Client: The target is a putative acetyltransferase from Lactobacillales. The site spans several of its strands and a neighbouring helix.

Target sequence: MITKLNSFSDRDLEQLAQIWLNGNLQAHSFIPAQYWKNQFVNIKKMLPEANIFLYRNNEIIIGFLGKLDGYIAGLFVDMNYRKQGVGSRLINYLKQINDKLTLSVYVDNINAVNFYENKDFIIDSVGMDTETDSKEYRMTWEK

Starting minibinder: SRMENLDRLEREVGGKSPEIRRLIRILKRLLREIREETDPERRKALIREFRFYFNQLINALVENGLYKYIEKIHIFFRRVAQ

Predicted starting complex, target first:
């Protein structure tokens, strides 16, 4: 079930932040783990500022997508539930209600690059994330 | 649009190297093919081919000292996608 989160309990914020942290640690091993751990407090403050779309099975949050205007700020799926199409369902949901979606993805996160290409996102440009010294693609999908 | 950006890039730096001009023209052709392709599997293959030549263009730009076409990105939320 995909729903937009309109209010944030402390429990929801903790669950979302933990999924965010575990996802980054697992997917971005080319960046020191401490970088993500240092950001944990900040992400809890930033999550309420974004449009959050949840994939939930009963009471369990399985994944979520954070969106700022037309920009996908992040897409995260609990490691225990990966490869069950949750990420694809979240992206497909957003495609139904938007004409254009933009995101950035680290070049070294090949699985995510492939995932977005499979969802018809195309590279617009490449840039450098100076905080992590890592290259990022900017990718866009248009209806 | 991506096509307009490639047109601008070709005008600004296409004369710097025959390789850069060739790569830009390949990318423009691929964008037209992607737009016209209705088979999802063939379109995915074209999009991946676009990435291959896009990376070659970036390498050629760097080799020619044309760094201003590589963005600097500094945004917290853009760190993870699965």
């Amino acid at each position: 079930m995909i729903t937009k989160l309109n209010s944030f309990s402390d429990r929801d914020l903790e669950q979302l932040a933990q999924i965010w942290l575990n996802g980054n640690l697992q997917a971005h091993s080319f960046i020191p783990a401490q970088y993500w751990k240092n950001q944990f407090v900040n992400i809890k403050k930033m999550l309420p500022e974004a449009n959050i779309f949840l994939y939930r099975n009963n009471e369990i949050i399985i994944g979520f997508l954070g969106k700022l205007d037309g920009y996908i700020a992040g897409l995260f799926v609990d490691m225990n539930y990966r490869k069950q199409g949750v990420g694809s369902r979240l992206i497909n949901y957003l495609k139904q209600i938007n004409d254009k979606l933009t995101l950035s993805v680290y070049v070294d996160n090949i699985n995510a690059v492939n995932f977005y290409e499979n969802k018809d996102f195309i590279i617009d440009s490449v840039g450098m994330d100076t905080e992590t010294d890592s290259k990022e693609y900017r990718m866009t999908w248009e209806k | 649009s991506r096509m307009e950006n490639l047109d601008r890039l070709e005008r600004e730096v296409g004369g710097k190297s025959p390789e850069i001009r060739r790569l830009i023209r390949i990318l423009k052709r691929l964008l037209r093919e992607i737009r016209e392709e209705t088979d999802p599997e063939r379109r995915k293959a074209l999009i991946r081919e676009f990435r291959f030549y896009f990376n070659q263009l970036i390498n050629a730009l760097v080799e020619n000292g044309l760094y201003k076409y590589i963005e600097k990105i500094h945004i917290f939320f853009r760190r993870v996608a699965q």

Consultant: All structures and binding effects here are predicted, not measured. The binder has 82 residues, so higher numbers always belong to the target. The parent is the best design so far.

Client: Suppose the starting design acquires I47K. Which way would binding move?

Consultant: Sharply downward, most likely. Ile47, on the binder's third helix, rests against target Glu117, Asp120 and Ile122. With lysine, no reliable pose emerges, suggesting that this spot needs a nonpolar side chain despite the nearby acids.

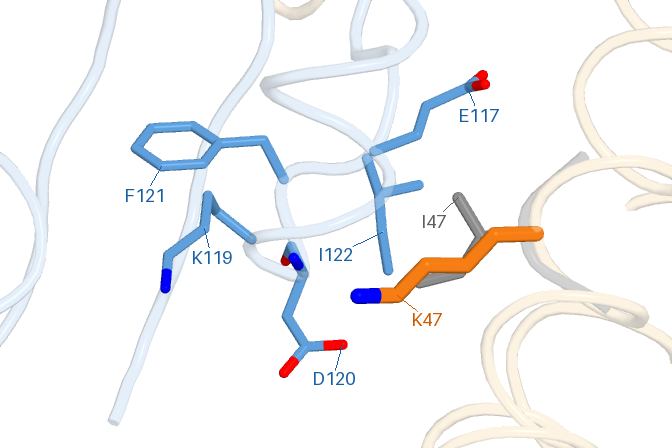
I47K overlaid on the parent's pose near Glu117, Asp120 and Ile122, with the old side chain gray, the new one orange and target residues blue. These views use one predicted model apiece and draw its polar contacts as dashes; only those that persist from model to model count as bonds in the text.

Client: Does I47L+E71L+R79M bring stronger binding?

Consultant: No, predicted binding weakens. Besides Ile47's packing, this puts two salt bridges at risk: binder Glu71 to Arg138, and binder Arg79 to Asp129. The variant's placement is uncertain, and no single mutation can be blamed.

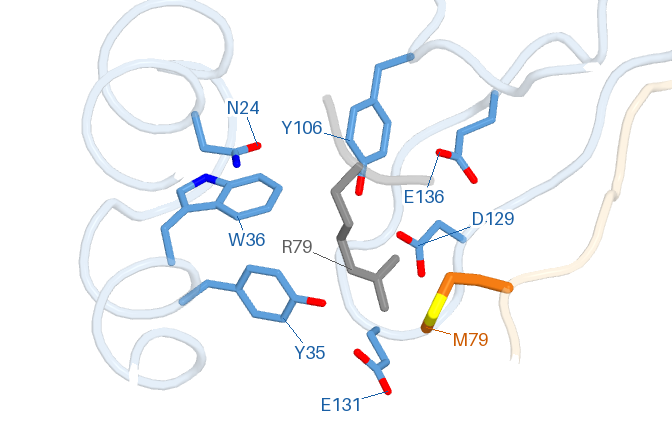
R79M overlaid on the parent's pose near target Trp36, Tyr106 and Asp129.

Client: I'm tempted to drop F77P. Would I miss a better binder?

Consultant: Yes, keep it; modelled binding improves greatly, making this the parent. Binder loop residue Phe77 touches target Ile43 and Ala73, whereas proline finds no lasting partner, and two backbone hydrogen bonds to Met128 disappear. The contacts don't explain the gain; perhaps proline usefully restricts the loop.

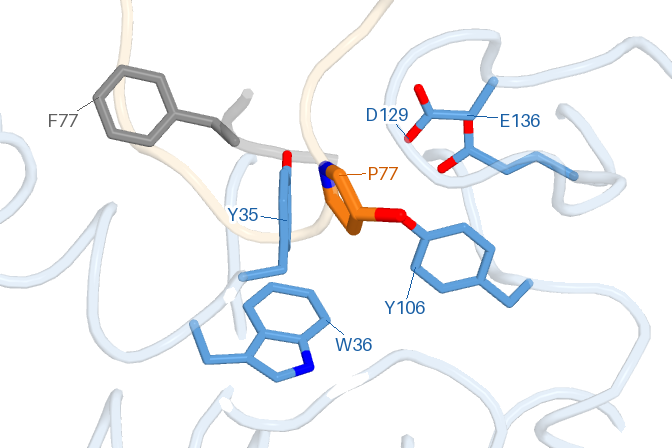
F77P in the new pose, near target Trp36, Tyr106 and Asp129.

Client: Consider R48Q+V80R. Does it raise, lower or preserve binding?

Consultant: Raises it, by prediction, and both mutations carry forward. Binder Gln48 gives up arginine's salt bridge to Glu117 and hydrogen bond to Asn118. Binder Arg80 pairs with Glu131, where valine only grazed target Ala73. The new bridge may outweigh the loss, but the pose also shifts and neither mutation is isolated.

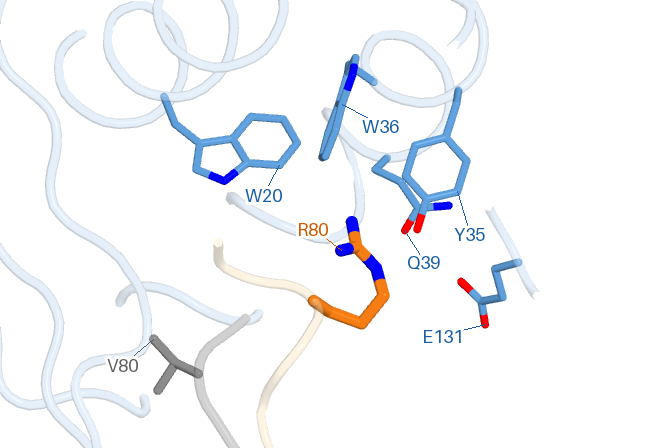
V80R in the new pose, near target Trp36 and Glu131.

Client: If the parent acquires R80E, where does binding go?

Consultant: Downward, most likely. The bridge to Glu131 vanishes, and glutamate makes no steady contact in the altered pose. Putting an acid where the partner is acidic is a plausible cause.

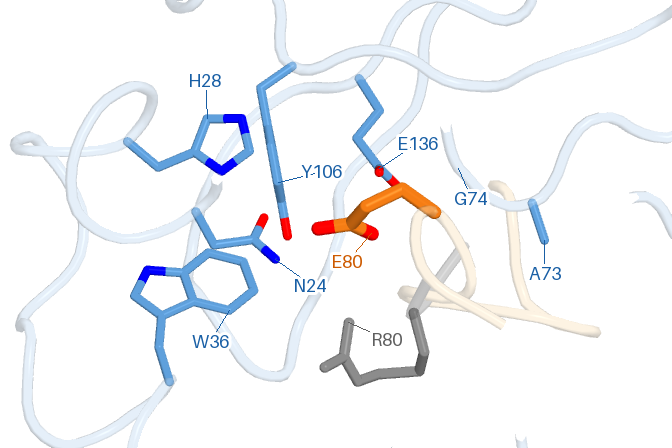
R80E in the new pose, near target Trp36, Tyr106 and Glu136.

Client: Does R2T+K44S+I47K strengthen binding?

Consultant: No, computed binding falls steeply, with no dependable pose. In the parent, binder Arg2 bonds to the target backbone and Asp124, while binder Lys44 leans on Asn118. I47K was very damaging alone, so it may suffice to explain this.

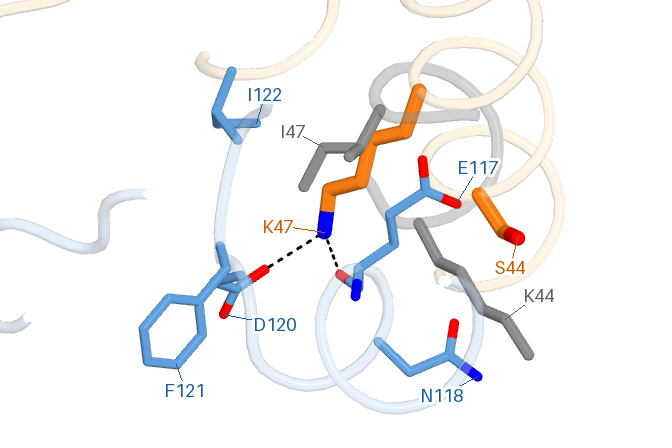
I47K and K44S near target Glu117, Asn118 and Ile122.

Client: Would skipping Q48R+I70G+A81P mean missing a better binder?

Consultant: Yes, it is predicted to bind better and becomes the parent. Binder Arg48 regains Glu117 and Asn118. In the binder's loop, Gly70 only brushes Met128 and Pro81 has no steady contact, but the pose changes: Tyr67 now hydrogen-bonds to the Val126 backbone, and Tyr69 lies against Val126 and Lys135. The restored bridge and a reshaped loop could both contribute.

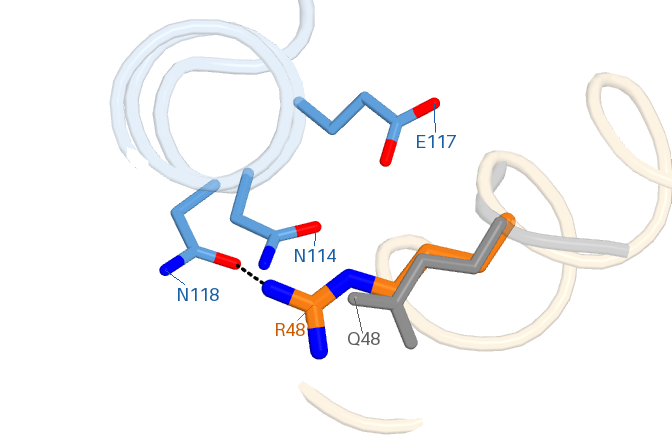
Q48R near target Asn114, Glu117 and Asn118.

Client: Take R43Y. Is binding raised, lowered or preserved?

Consultant: Lowered greatly, in the model. Tyrosine on the third helix still touches Asp120 but cannot reproduce arginine's salt bridge, and the binder shifts. Charge appears to matter more here than contact alone.

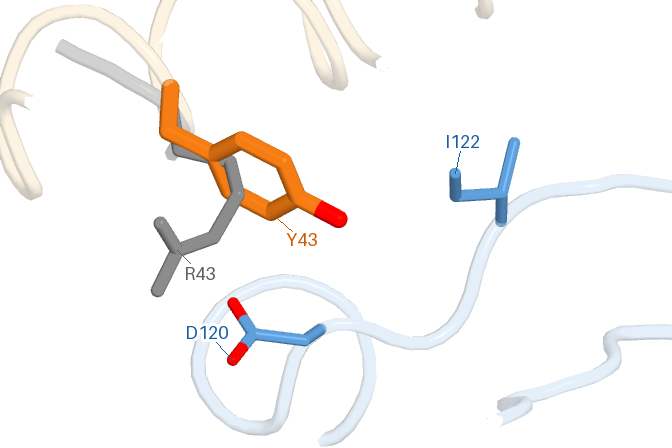
R43Y near target Asp120 and Ile122.

Client: Imagine the parent with R43H+F50L+R78N. Which way does binding move?

Consultant: Probably downward. Binder His43 trades the Asp120 salt bridge for a hydrogen bond. Binder Leu50 scarcely reaches Ile122, whereas phenylalanine covers Ile122 and Ile123. The loop's Asn78 gains contacts with target Trp20, Tyr35 and Trp36, apparently too little to compensate.

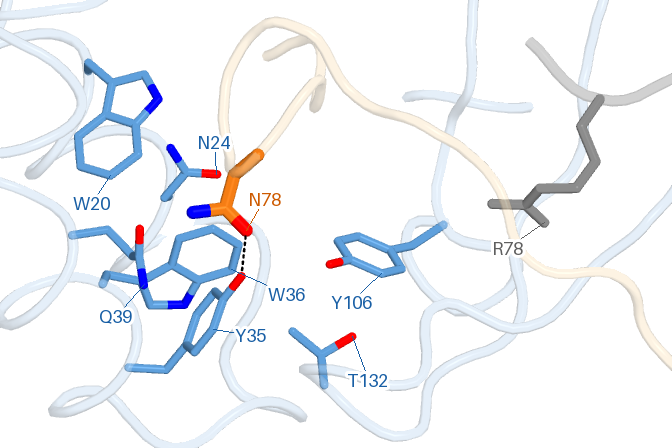
R78N in the new pose, near target Trp20, Tyr35 and Trp36.

Client: Does L31R bind more strongly than the parent?

Consultant: No, it is expected to bind more weakly. Either side chain at this second-helix position only skims Ile122. However, the pose moves and binder Arg2 loses its hydrogen bonds to the Ile122 and Ile123 backbone, so the cost may be indirect.

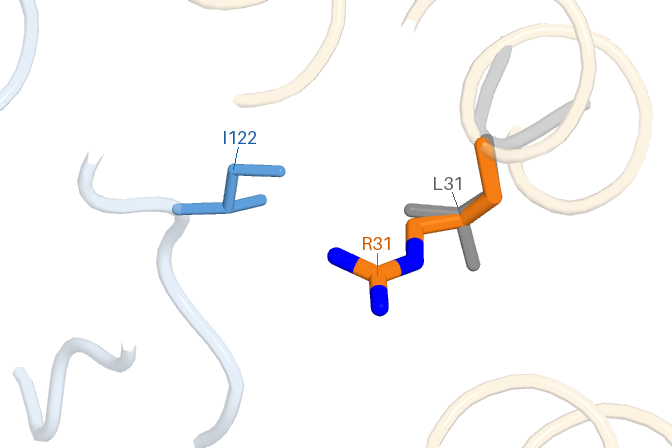
L31R near target Ile122.

Client: I'm inclined to leave out I47F. Would I lose an improvement?

Consultant: No, drop it; predicted binding declines. Phenylalanine meets the same residues as isoleucine, but binder Arg2 loses those same backbone bonds and binder Ile34 leaves Ile122. The larger ring probably nudges the helices out of position.

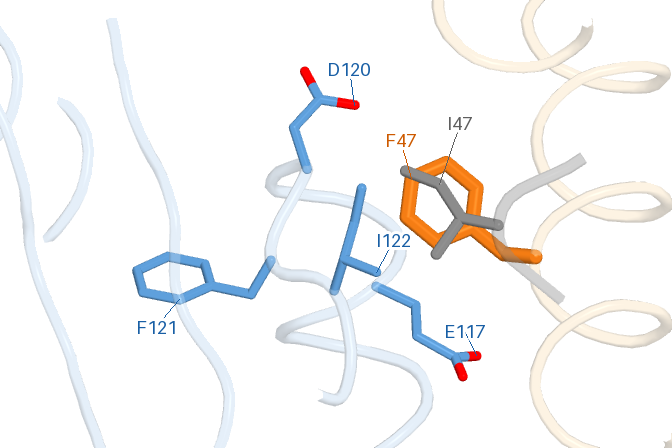
I47F near target Glu117, Asp120 and Ile122.

Client: Consider R2L. Does binding rise, fall or hold?

Consultant: It falls, by prediction. From the first helix, Arg2 hydrogen-bonds to the backbone of Ile122, Ile123 and Thr140 and forms a salt bridge with Asp124. Leucine merely rests on Asp124, having no polar group for either job.

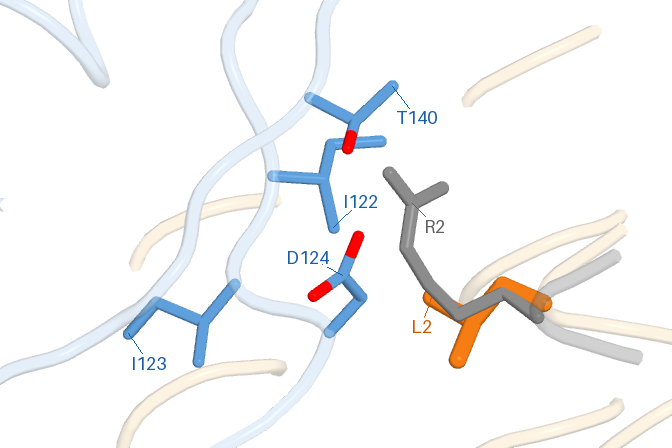
R2L near target Ile122, Ile123, Asp124 and Thr140.

Client: Were the parent to acquire G70L, where would binding head?

Consultant: Far downward, most likely. Glycine hardly touches the target, yet with leucine the binder's Tyr67 and Tyr69 lose their hold on Val126 and Lys135. The loop may need a backbone shape that glycine adopts easily, consistent with those contacts first appearing when Ile70 was replaced.

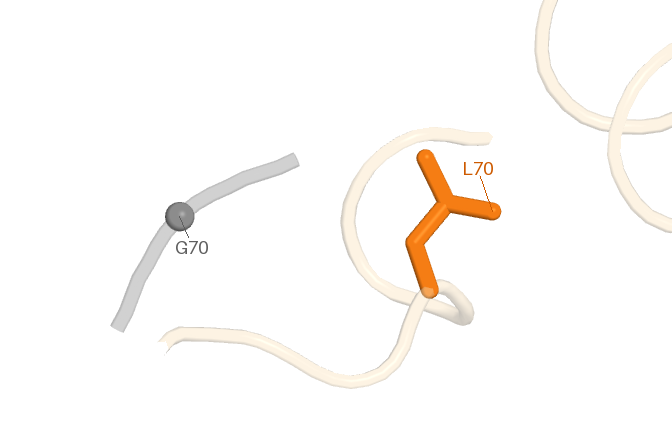
G70L in the new pose, with no target residue close enough to draw.

Client: Does E71F bring about stronger binding?

Consultant: No, modelled binding weakens severely, and no trustworthy pose remains. Binder Glu71 has no steady target contact in this parent, so lost contacts don't explain the result.

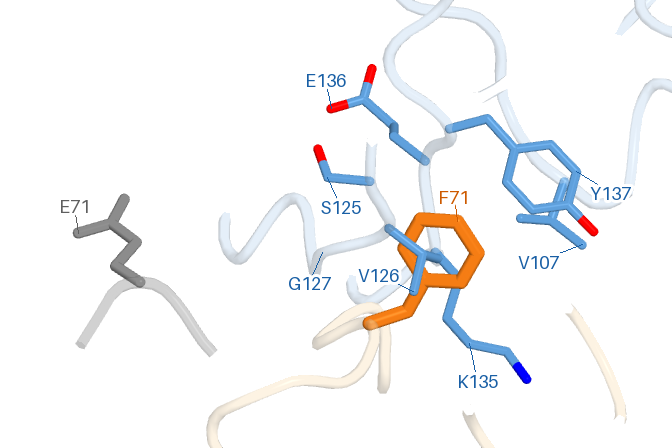
E71F overlaid on the parent's pose near target Ser125, Val126 and Gly127.

Client: Would omitting R43H+F54T+H74T cost me a better binder?

Consultant: No, omit it; expected binding drops sharply. Binder Phe54 spreads across Ile123, Ser125, Val126 and Tyr137, while the small threonine just reaches Val126. The Asp120 salt bridge and binder His74's contact with Gly127 also go, so the blame cannot be divided.

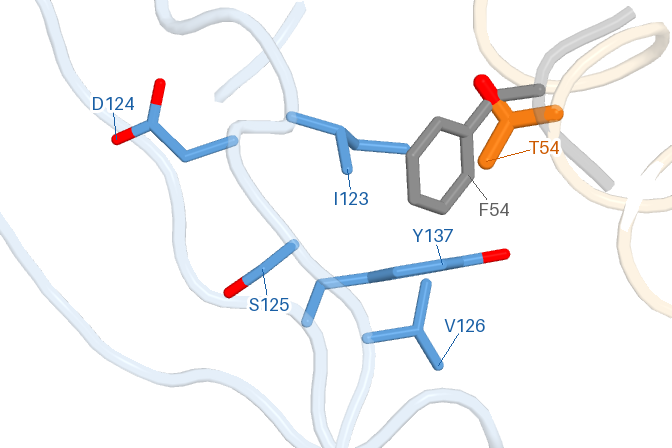
F54T near target Ile123, Ser125, Val126 and Tyr137.

Client: Consider R2Y+F76W. Does it raise, lower or preserve binding?

Consultant: Lowers it, according to the prediction. Binder Trp76 settles against target Ile43, Met46, Leu47, Ala50 and Ala73, where phenylalanine had no stable contact. Binder Tyr2 keeps a hydrogen bond to the Ile123 backbone but loses arginine's others and the Asp124 bridge. That loss may dominate, as R2L suggests.

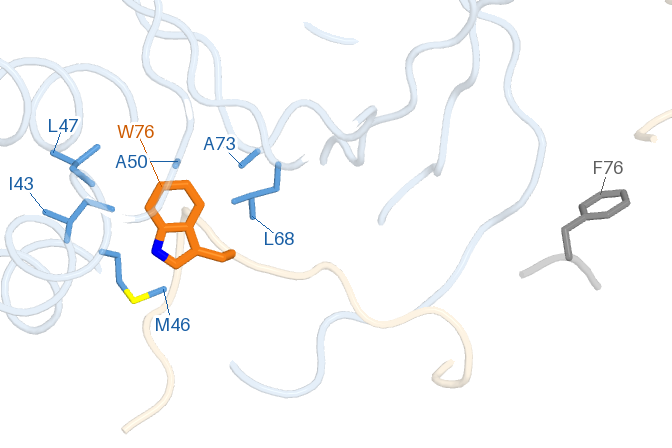
F76W in the new pose, near target Ile43, Met46, Leu47 and Ala50.

Client: Which design comes out best overall?

Consultant: The one carrying I70G+F77P+V80R+A81P, with Arg48 restored. It is predicted to bind far better than the start, with a confidently modelled interface.

Final sequence: SRMENLDRLEREVGGKSPEIRRLIRILKRLLREIREETDPERRKALIREFRFYFNQLINALVENGLYKYGEKIHIFPRRRPQ

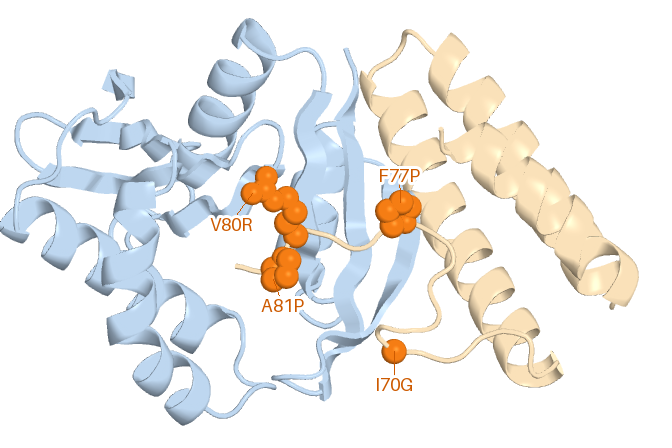
The final complex, with the target pale blue, the binder pale orange and side chains that differ from the start as orange spheres.

Client: So what does this target want from a binder?

Consultant: The predictions favor a nonpolar core flanked by arginines. On the binder, medium-sized Ile47 and aromatic Phe50 and Phe54 cover the target strand from Ile122 to Val126. Binder Arg2 engages Asp124 and exposed backbone, Arg43 pairs with Asp120, and Arg48 and Arg51 pair with Glu117.

In the binder's loop, they favor Gly70 and Pro77, apparently for shape, with Tyr67 and Tyr69 meeting Val126. Arginine is preferred over glutamate at position 80, although its Glu131 bridge is absent from the final model.

Avoid lysine or a bulky ring at binder position 47, replacing Arg2 or Arg43, arginine at 31, leucine at 70 and phenylalanine at 71. Extra loop contacts do not appear to repay a weakened hold by the helices.